The target is a tail fiber assembly protein from Enterobacteriaceae. Its binding site has two main parts. One combines strand residues such as Leu12, Arg13 and Leu15 with a short helix bearing Leu18 and Tyr22. The other runs along a long helix, from Ala77 past Ile85 to Glu93.

Target sequence: MNQYKYSASRNLRYLITLLPEYSNQGALPVDMIDISDEMAKEFFDDKPPEKKIRIPGANDLPCWGNAPTSTTDSLVAQADAQRKILRARAESEISWRQGAVDEGIAKIEEVSLLSIWIKYRTLLMRVDTSLAPNIDWPEVPV

The binder is a helical miniprotein of 87 residues, and every mutation is made in it.

Starting sequence: SKEKLIQKEAEKLLEKAKEYLKDAPNEEEIVSILEKIKKGDFKKESSKLEEARKLFNKAVEDLEAIFGKSDLESLKQDFEDIIFFLR

All structures and binding effects here come from evaluating computer models, with nothing measured. Each variant is built on, and compared with, the best design so far, called the working design.

What happens with E28R in the binder's second helix and E73D in its fourth? The pair is predicted to be tolerated, without a gain, and is not kept. Glu28 only grazes the target's Arg89, whereas arginine forms a salt bridge with the target's Glu93 but brings its positive charge close to Arg89. Attraction and repulsion may cancel. Either acid at position 73 just brushes the target's Leu12.

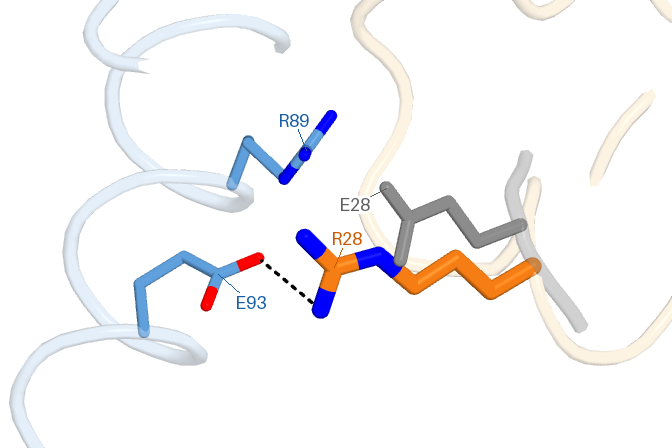
E28R beside the target's Arg89 and Glu93, with the old side chain gray, the new one orange and target residues blue. Here and below, any dashes link polar atoms that lie close in one sampled model; the discussion ignores those that don't recur across predictions.

How does K16S, in the first helix, fare? The modelled interaction gets weaker, so lysine stays. Although Lys16 lies near the like charge of the target's Arg13, it donates a hydrogen bond to the backbone of the target's Phe44. Serine makes no lasting contact, which suggests that the bond is worth more than the repulsion costs.

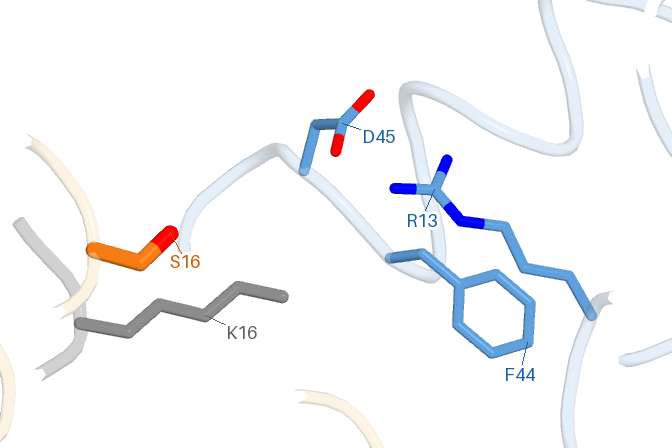
K16S with the target's Arg13, Phe44 and Asp45.

What about D23N, in the loop after the first helix? It is predicted to improve binding, and this variant becomes the working design. Asp23 has no stable partner, but asparagine rests against the target's Leu86 and Val140. A neutral amide is probably easier to place beside these nonpolar groups than a carboxylate. Nearby, the binder's Pro25 shifts from the target's Ile85 to Ala88 and Arg89, and the binder's Glu27 gains a salt bridge to Arg89.

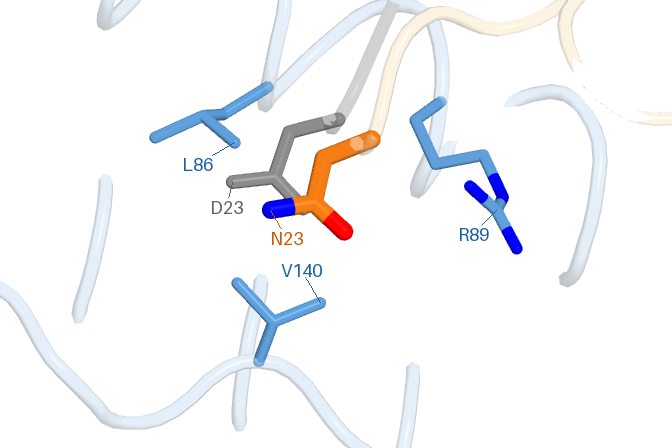
D23N with the target's Leu86, Arg89 and Val140.

Do D71K and E80L, both in the fourth helix, make a difference? Predicted affinity holds about level, and neither is kept. Asp71 is by now only loosely associated with the target's Arg54, and lysine finds no partner. Glu80 skims the target's Tyr22 and Gln25, while leucine skims Tyr22 alone. Both positions appear peripheral.

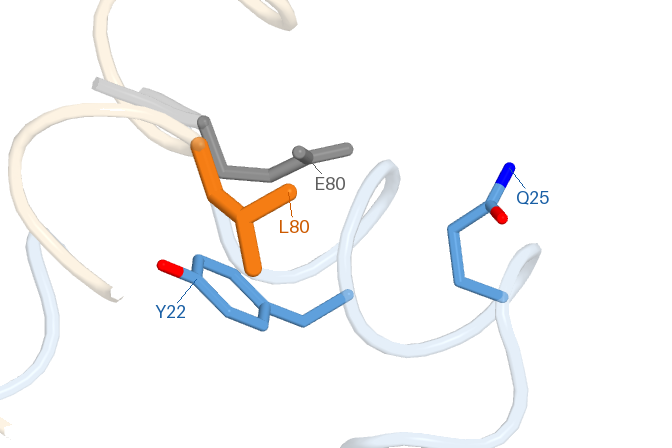
E80L with the target's Tyr22 and Gln25.

What does shortening an acid with E28D do? It is predicted to be tolerated, and the working design is unchanged. In this design Glu28 forms a salt bridge with the target's Arg89 while lying near the target's Glu93. Aspartate loses the bridge and retains the like-charge neighbor, so that bridge seems to contribute little.

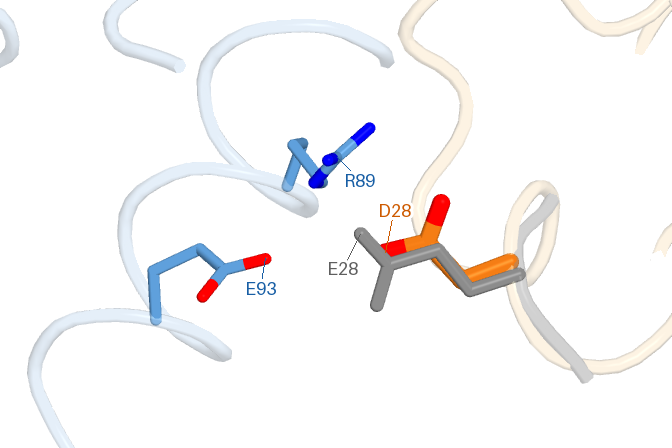
E28D with the target's Arg89 and Glu93.

Suppose E80W and D81M enter the fourth helix together? The result is a predicted loss, and both are dropped. Tryptophan lies against the target's Tyr22 and Gln25, which glutamate hardly reaches. Methionine preserves Asp81's contacts with the target's Leu15 and Leu18 but not its hydrogen bond to Tyr22, and the binder's Phe84 also loses that tyrosine. The missing bond or crowding by tryptophan could be responsible.

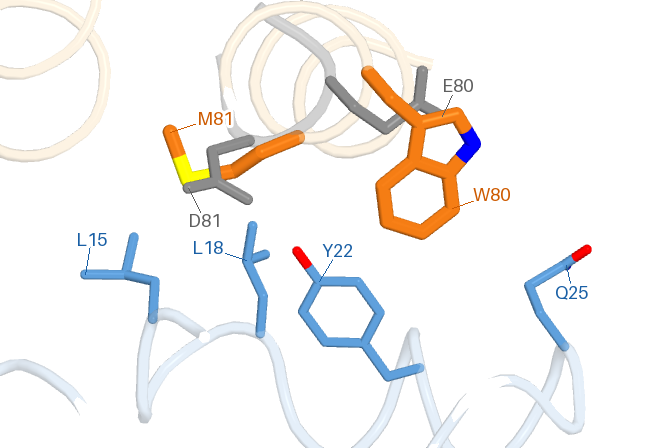
D81M and E80W with the target's Leu15, Leu18, Tyr22 and Gln25.

Where does E9I, in the first helix, lead? The modelled interaction stays much the same, so glutamate remains. Glu9 lightly touches the target's Tyr4, and isoleucine makes an equally faint approach to the target's Leu15. A hydrophobic side chain presumably offers little when it buries so little surface.

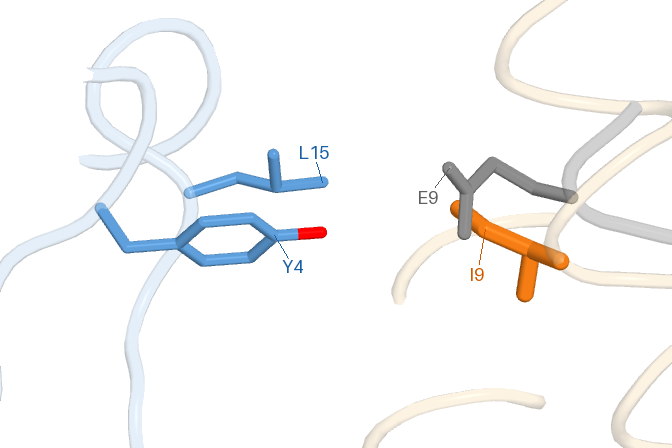
E9I with the target's Tyr4 and Leu15.

How do N23E in the loop and Q77M in the fourth helix behave together? They are predicted to impair binding and are discarded. Glutamate gives up Asn23's contacts with the target's Leu86 and Val140, echoing the earlier aspartate, and the binder's Glu27 loses its salt bridge. Methionine lies against the target's Tyr14 and Tyr22 but lacks Gln77's hydrogen bond to the target's Arg13 backbone. The returning negative charge is a plausible cause, though neither mutation is tested alone.

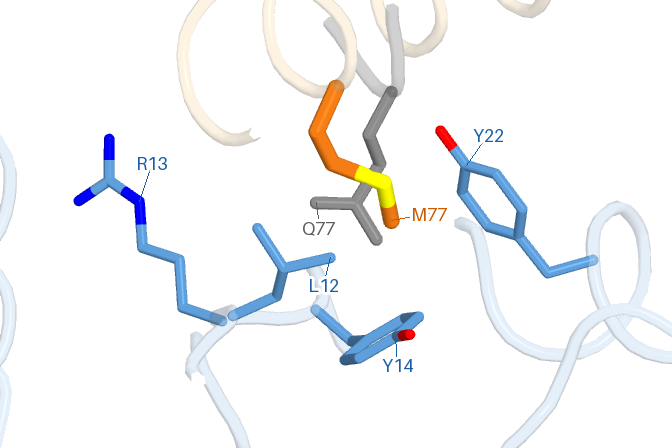
Q77M with the target's Leu12, Arg13, Tyr14 and Tyr22.

What follows from F84L, in the fourth helix? Predicted affinity is essentially unchanged, and phenylalanine stays. Its ring spans the target's Leu18, Glu21, Tyr22 and Gln25, while leucine retains Glu21 and Tyr22. A smaller hydrophobic group seems adequate, perhaps helped by contacts gained elsewhere, such as the binder's Glu9 against the target's Leu15.

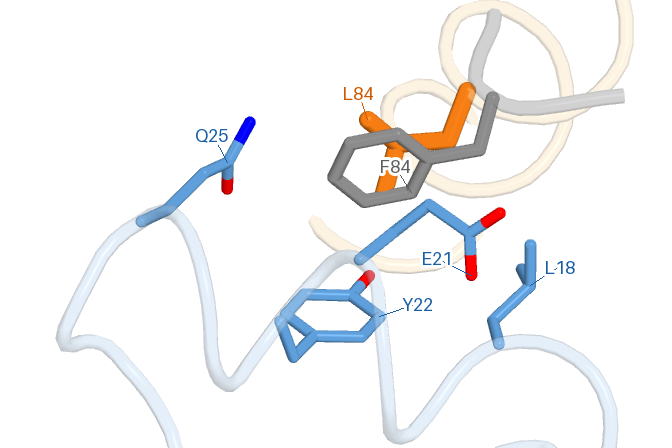
F84L with the target's Leu18, Glu21, Tyr22 and Gln25.

And I66E, in the third helix? It brings a large predicted loss and is rejected. Ile66 nestles against Ala81 and Gln82 on the target's long helix, whereas glutamate only skirts Gln82 and Ile85. Farther along, the binder's Asn23 loses the target's Val140, and its Pro25 and Glu27 lose the target's Arg89. Replacing a hydrophobic anchor with a charge apparently loosens this whole side, despite new polar contacts with the target's Arg54.

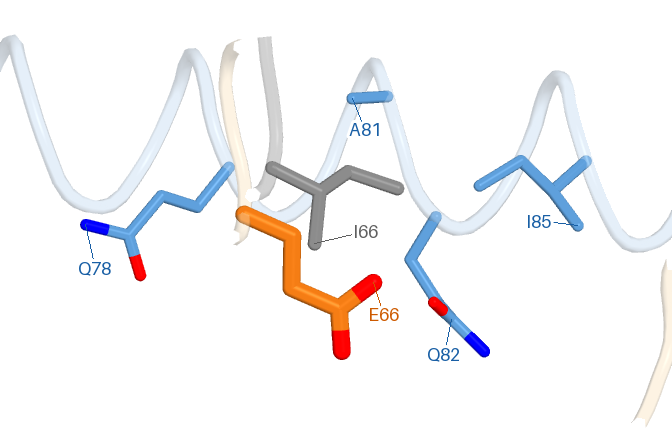
I66E with the target's Gln78, Ala81, Gln82 and Ile85.

What comes of pairing I6M in the first helix with A65I in the third? Predicted affinity rises, and both join the working design. Ala65 scarcely reaches the target, but isoleucine fits against the target's Ala77, Gln78 and Ala81, where small alanines leave room for a branched side chain. Position 6 has no persistent contact before or after, yet the binder's Leu5 now meets the target's Leu15 and Thr17, and its Glu9 meets Leu15. A65I offers the more direct explanation, but I6M may help indirectly.

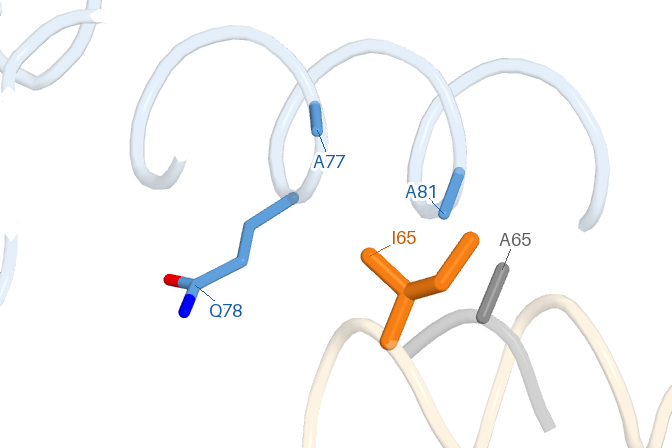
A65I with the target's Ala77, Gln78 and Ala81.

How about E9R in the first helix with A24Q in the loop? This combination is predicted to be damaging and is set aside. Glu9 now hydrogen-bonds to the target's Tyr4 and leans on Leu15. Arginine keeps the bond, loses the leucine and approaches the target's positive Arg13, while the binder's Leu5 loses its contacts. Position 24 makes only glancing contacts either way, so repulsion at position 9 is a reasonable but unproven explanation.

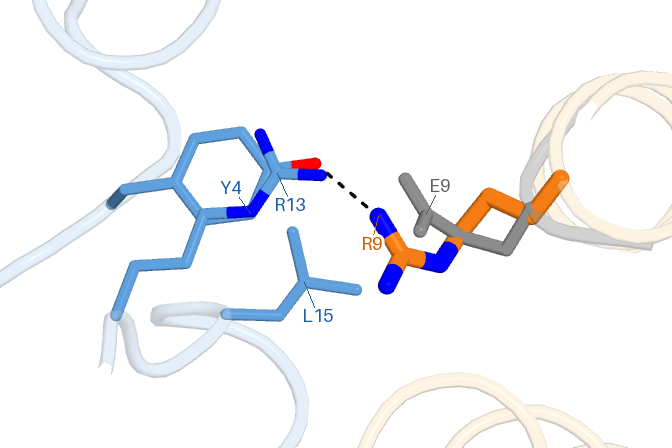
E9R with the target's Tyr4, Arg13 and Leu15.

What if D81F and F84W put larger rings on the fourth helix? Predicted affinity falls steeply, and neither is retained. Phenylalanine at 81 touches the target's Tyr22 but forfeits aspartate's hydrogen bond to it, along with the contacts to Leu15 and Leu18. Tryptophan holds only the target's Glu21 and Gln25, and the binder's Phe85 also leaves both leucines. The added bulk probably keeps the helix from seating.

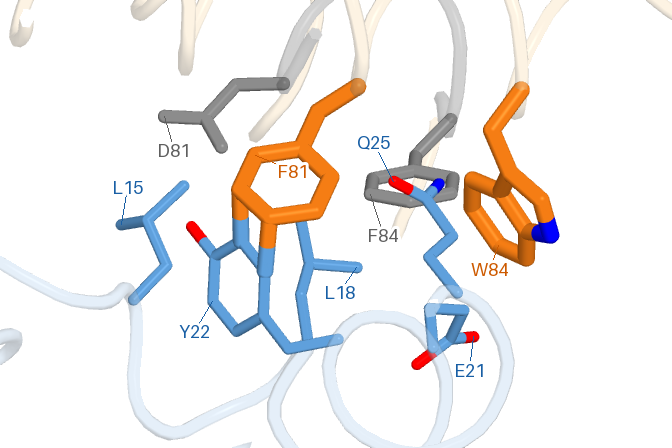
F84W and D81F with the target's Leu15, Leu18, Glu21, Tyr22 and Gln25.

How does the same helix respond to S70A and Q77I? The pair is predicted to be tolerated but is not carried forward. Ser70 hydrogen-bonds to the target's Asn11 and Arg54, while alanine manages only a backbone bond to Arg54. Isoleucine loses Gln77's bond to the target's Arg13 backbone, but extends its packing from the target's Leu12 to Tyr14 and Tyr22 and bonds to Tyr22 through its own backbone. These gains may offset the polar losses.

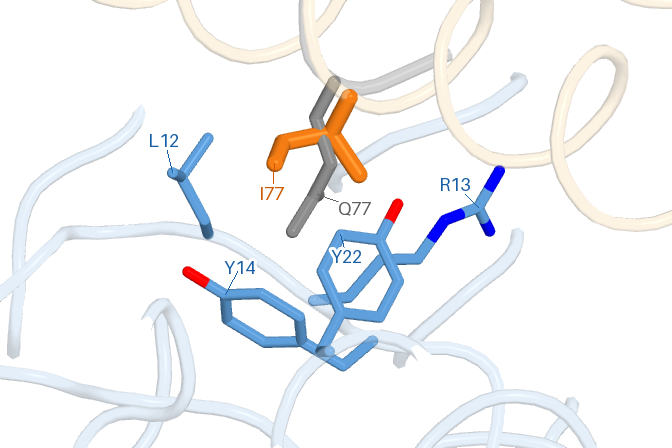
Q77I with the target's Leu12, Arg13, Tyr14 and Tyr22.

Does L5I, in the first helix, matter? There is no clear predicted gain or loss, so leucine stays. Isoleucine keeps the target's Thr17 but releases Leu15, and the binder's Phe84 and Phe85 lose their leucine contacts. In possible compensation, the binder's Met6 reaches the target's Leu18 and its Lys2 forms a salt bridge with the target's Glu21.

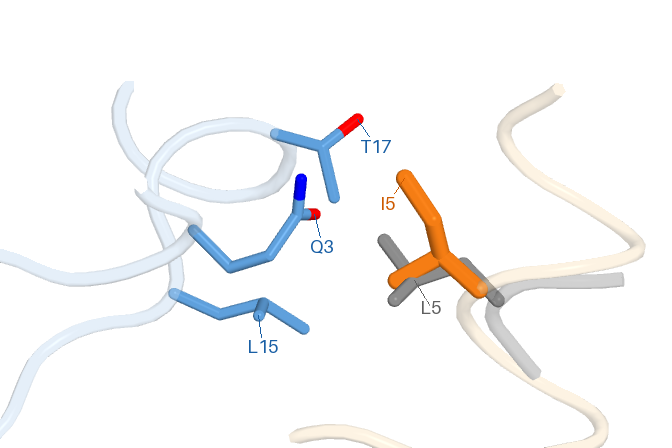
L5I with the target's Gln3, Leu15 and Thr17.

What is the effect of E9S together with F84G? The modelled interaction weakens, and the working design stands. Serine loses Glu9's hydrogen bond to the target's Tyr4 and most of its contact with Leu15. Glycine leaves the target's Leu18, Glu21, Tyr22 and Gln25 largely uncovered, and it also tends to destabilize helices. Since leucine suffices at 84, removing the side chain altogether is a likely contributor.

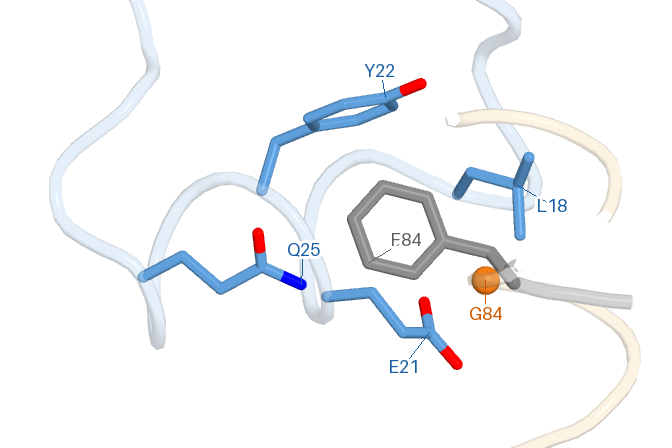
F84G with the target's Leu18, Glu21, Tyr22 and Gln25.

What do K16W and F84H do in combination? They are predicted to impair binding severely and are not adopted. Tryptophan, like serine earlier, loses Lys16's bond to the target's Phe44 backbone and finds no substitute. The binder's Glu9 also loses the target's Leu15, and its Lys12 loses a bond to the target's Tyr4. Histidine still contacts the target's Leu18, Glu21 and Tyr22 and hydrogen-bonds to Gln25, though burying a more polar ring may carry a cost. The contacts alone do not explain the size of the drop.

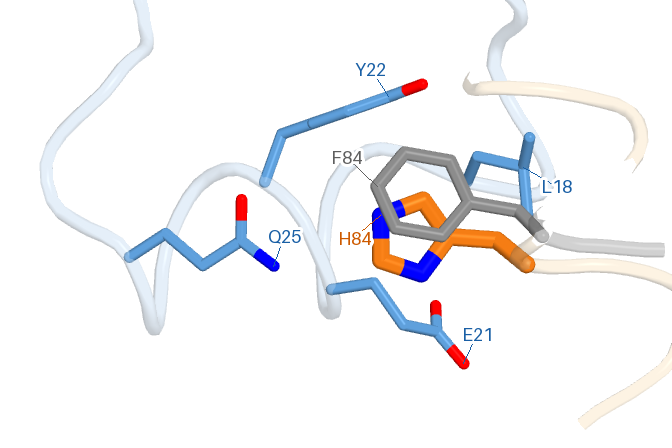
F84H with the target's Leu18, Glu21, Tyr22 and Gln25.

The best design overall carries I6M, D23N and A65I. It shows a large predicted gain over the start, and its interface is modelled with confidence.

Final sequence: SKEKLMQKEAEKLLEKAKEYLKNAPNEEEIVSILEKIKKGDFKKESSKLEEARKLFNKAVEDLEIIFGKSDLESLKQDFEDIIFFLR

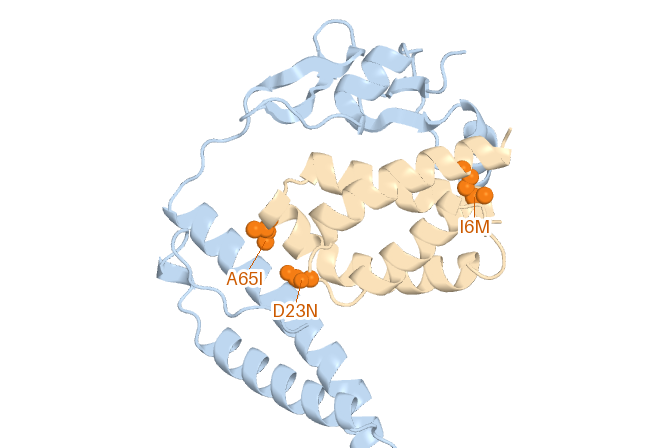
The final complex, with the target pale blue, the binder pale orange and side chains that differ from the start as orange spheres.

So what does this target want from a binder? Against its long helix, the predictions favor hydrophobic side chains at binder positions 66 and probably 65, with neutral asparagine at 23 beside the target's Leu86 and Val140. Around the target's Leu15, Leu18 and Tyr22, they favor retaining the binder's Asp81 and Phe85, with phenylalanine or leucine at 84. On the first helix they favor Lys16, which reaches the target's Phe44 backbone, while binder positions 28, 71 and 73 appear permissive.

The predictions argue against an acid at binder position 66 or 23 and against serine at 16. Less certainly, because the evidence comes from paired mutations, they disfavor arginine at 9, glycine at 84 and added bulk at 81 and 84.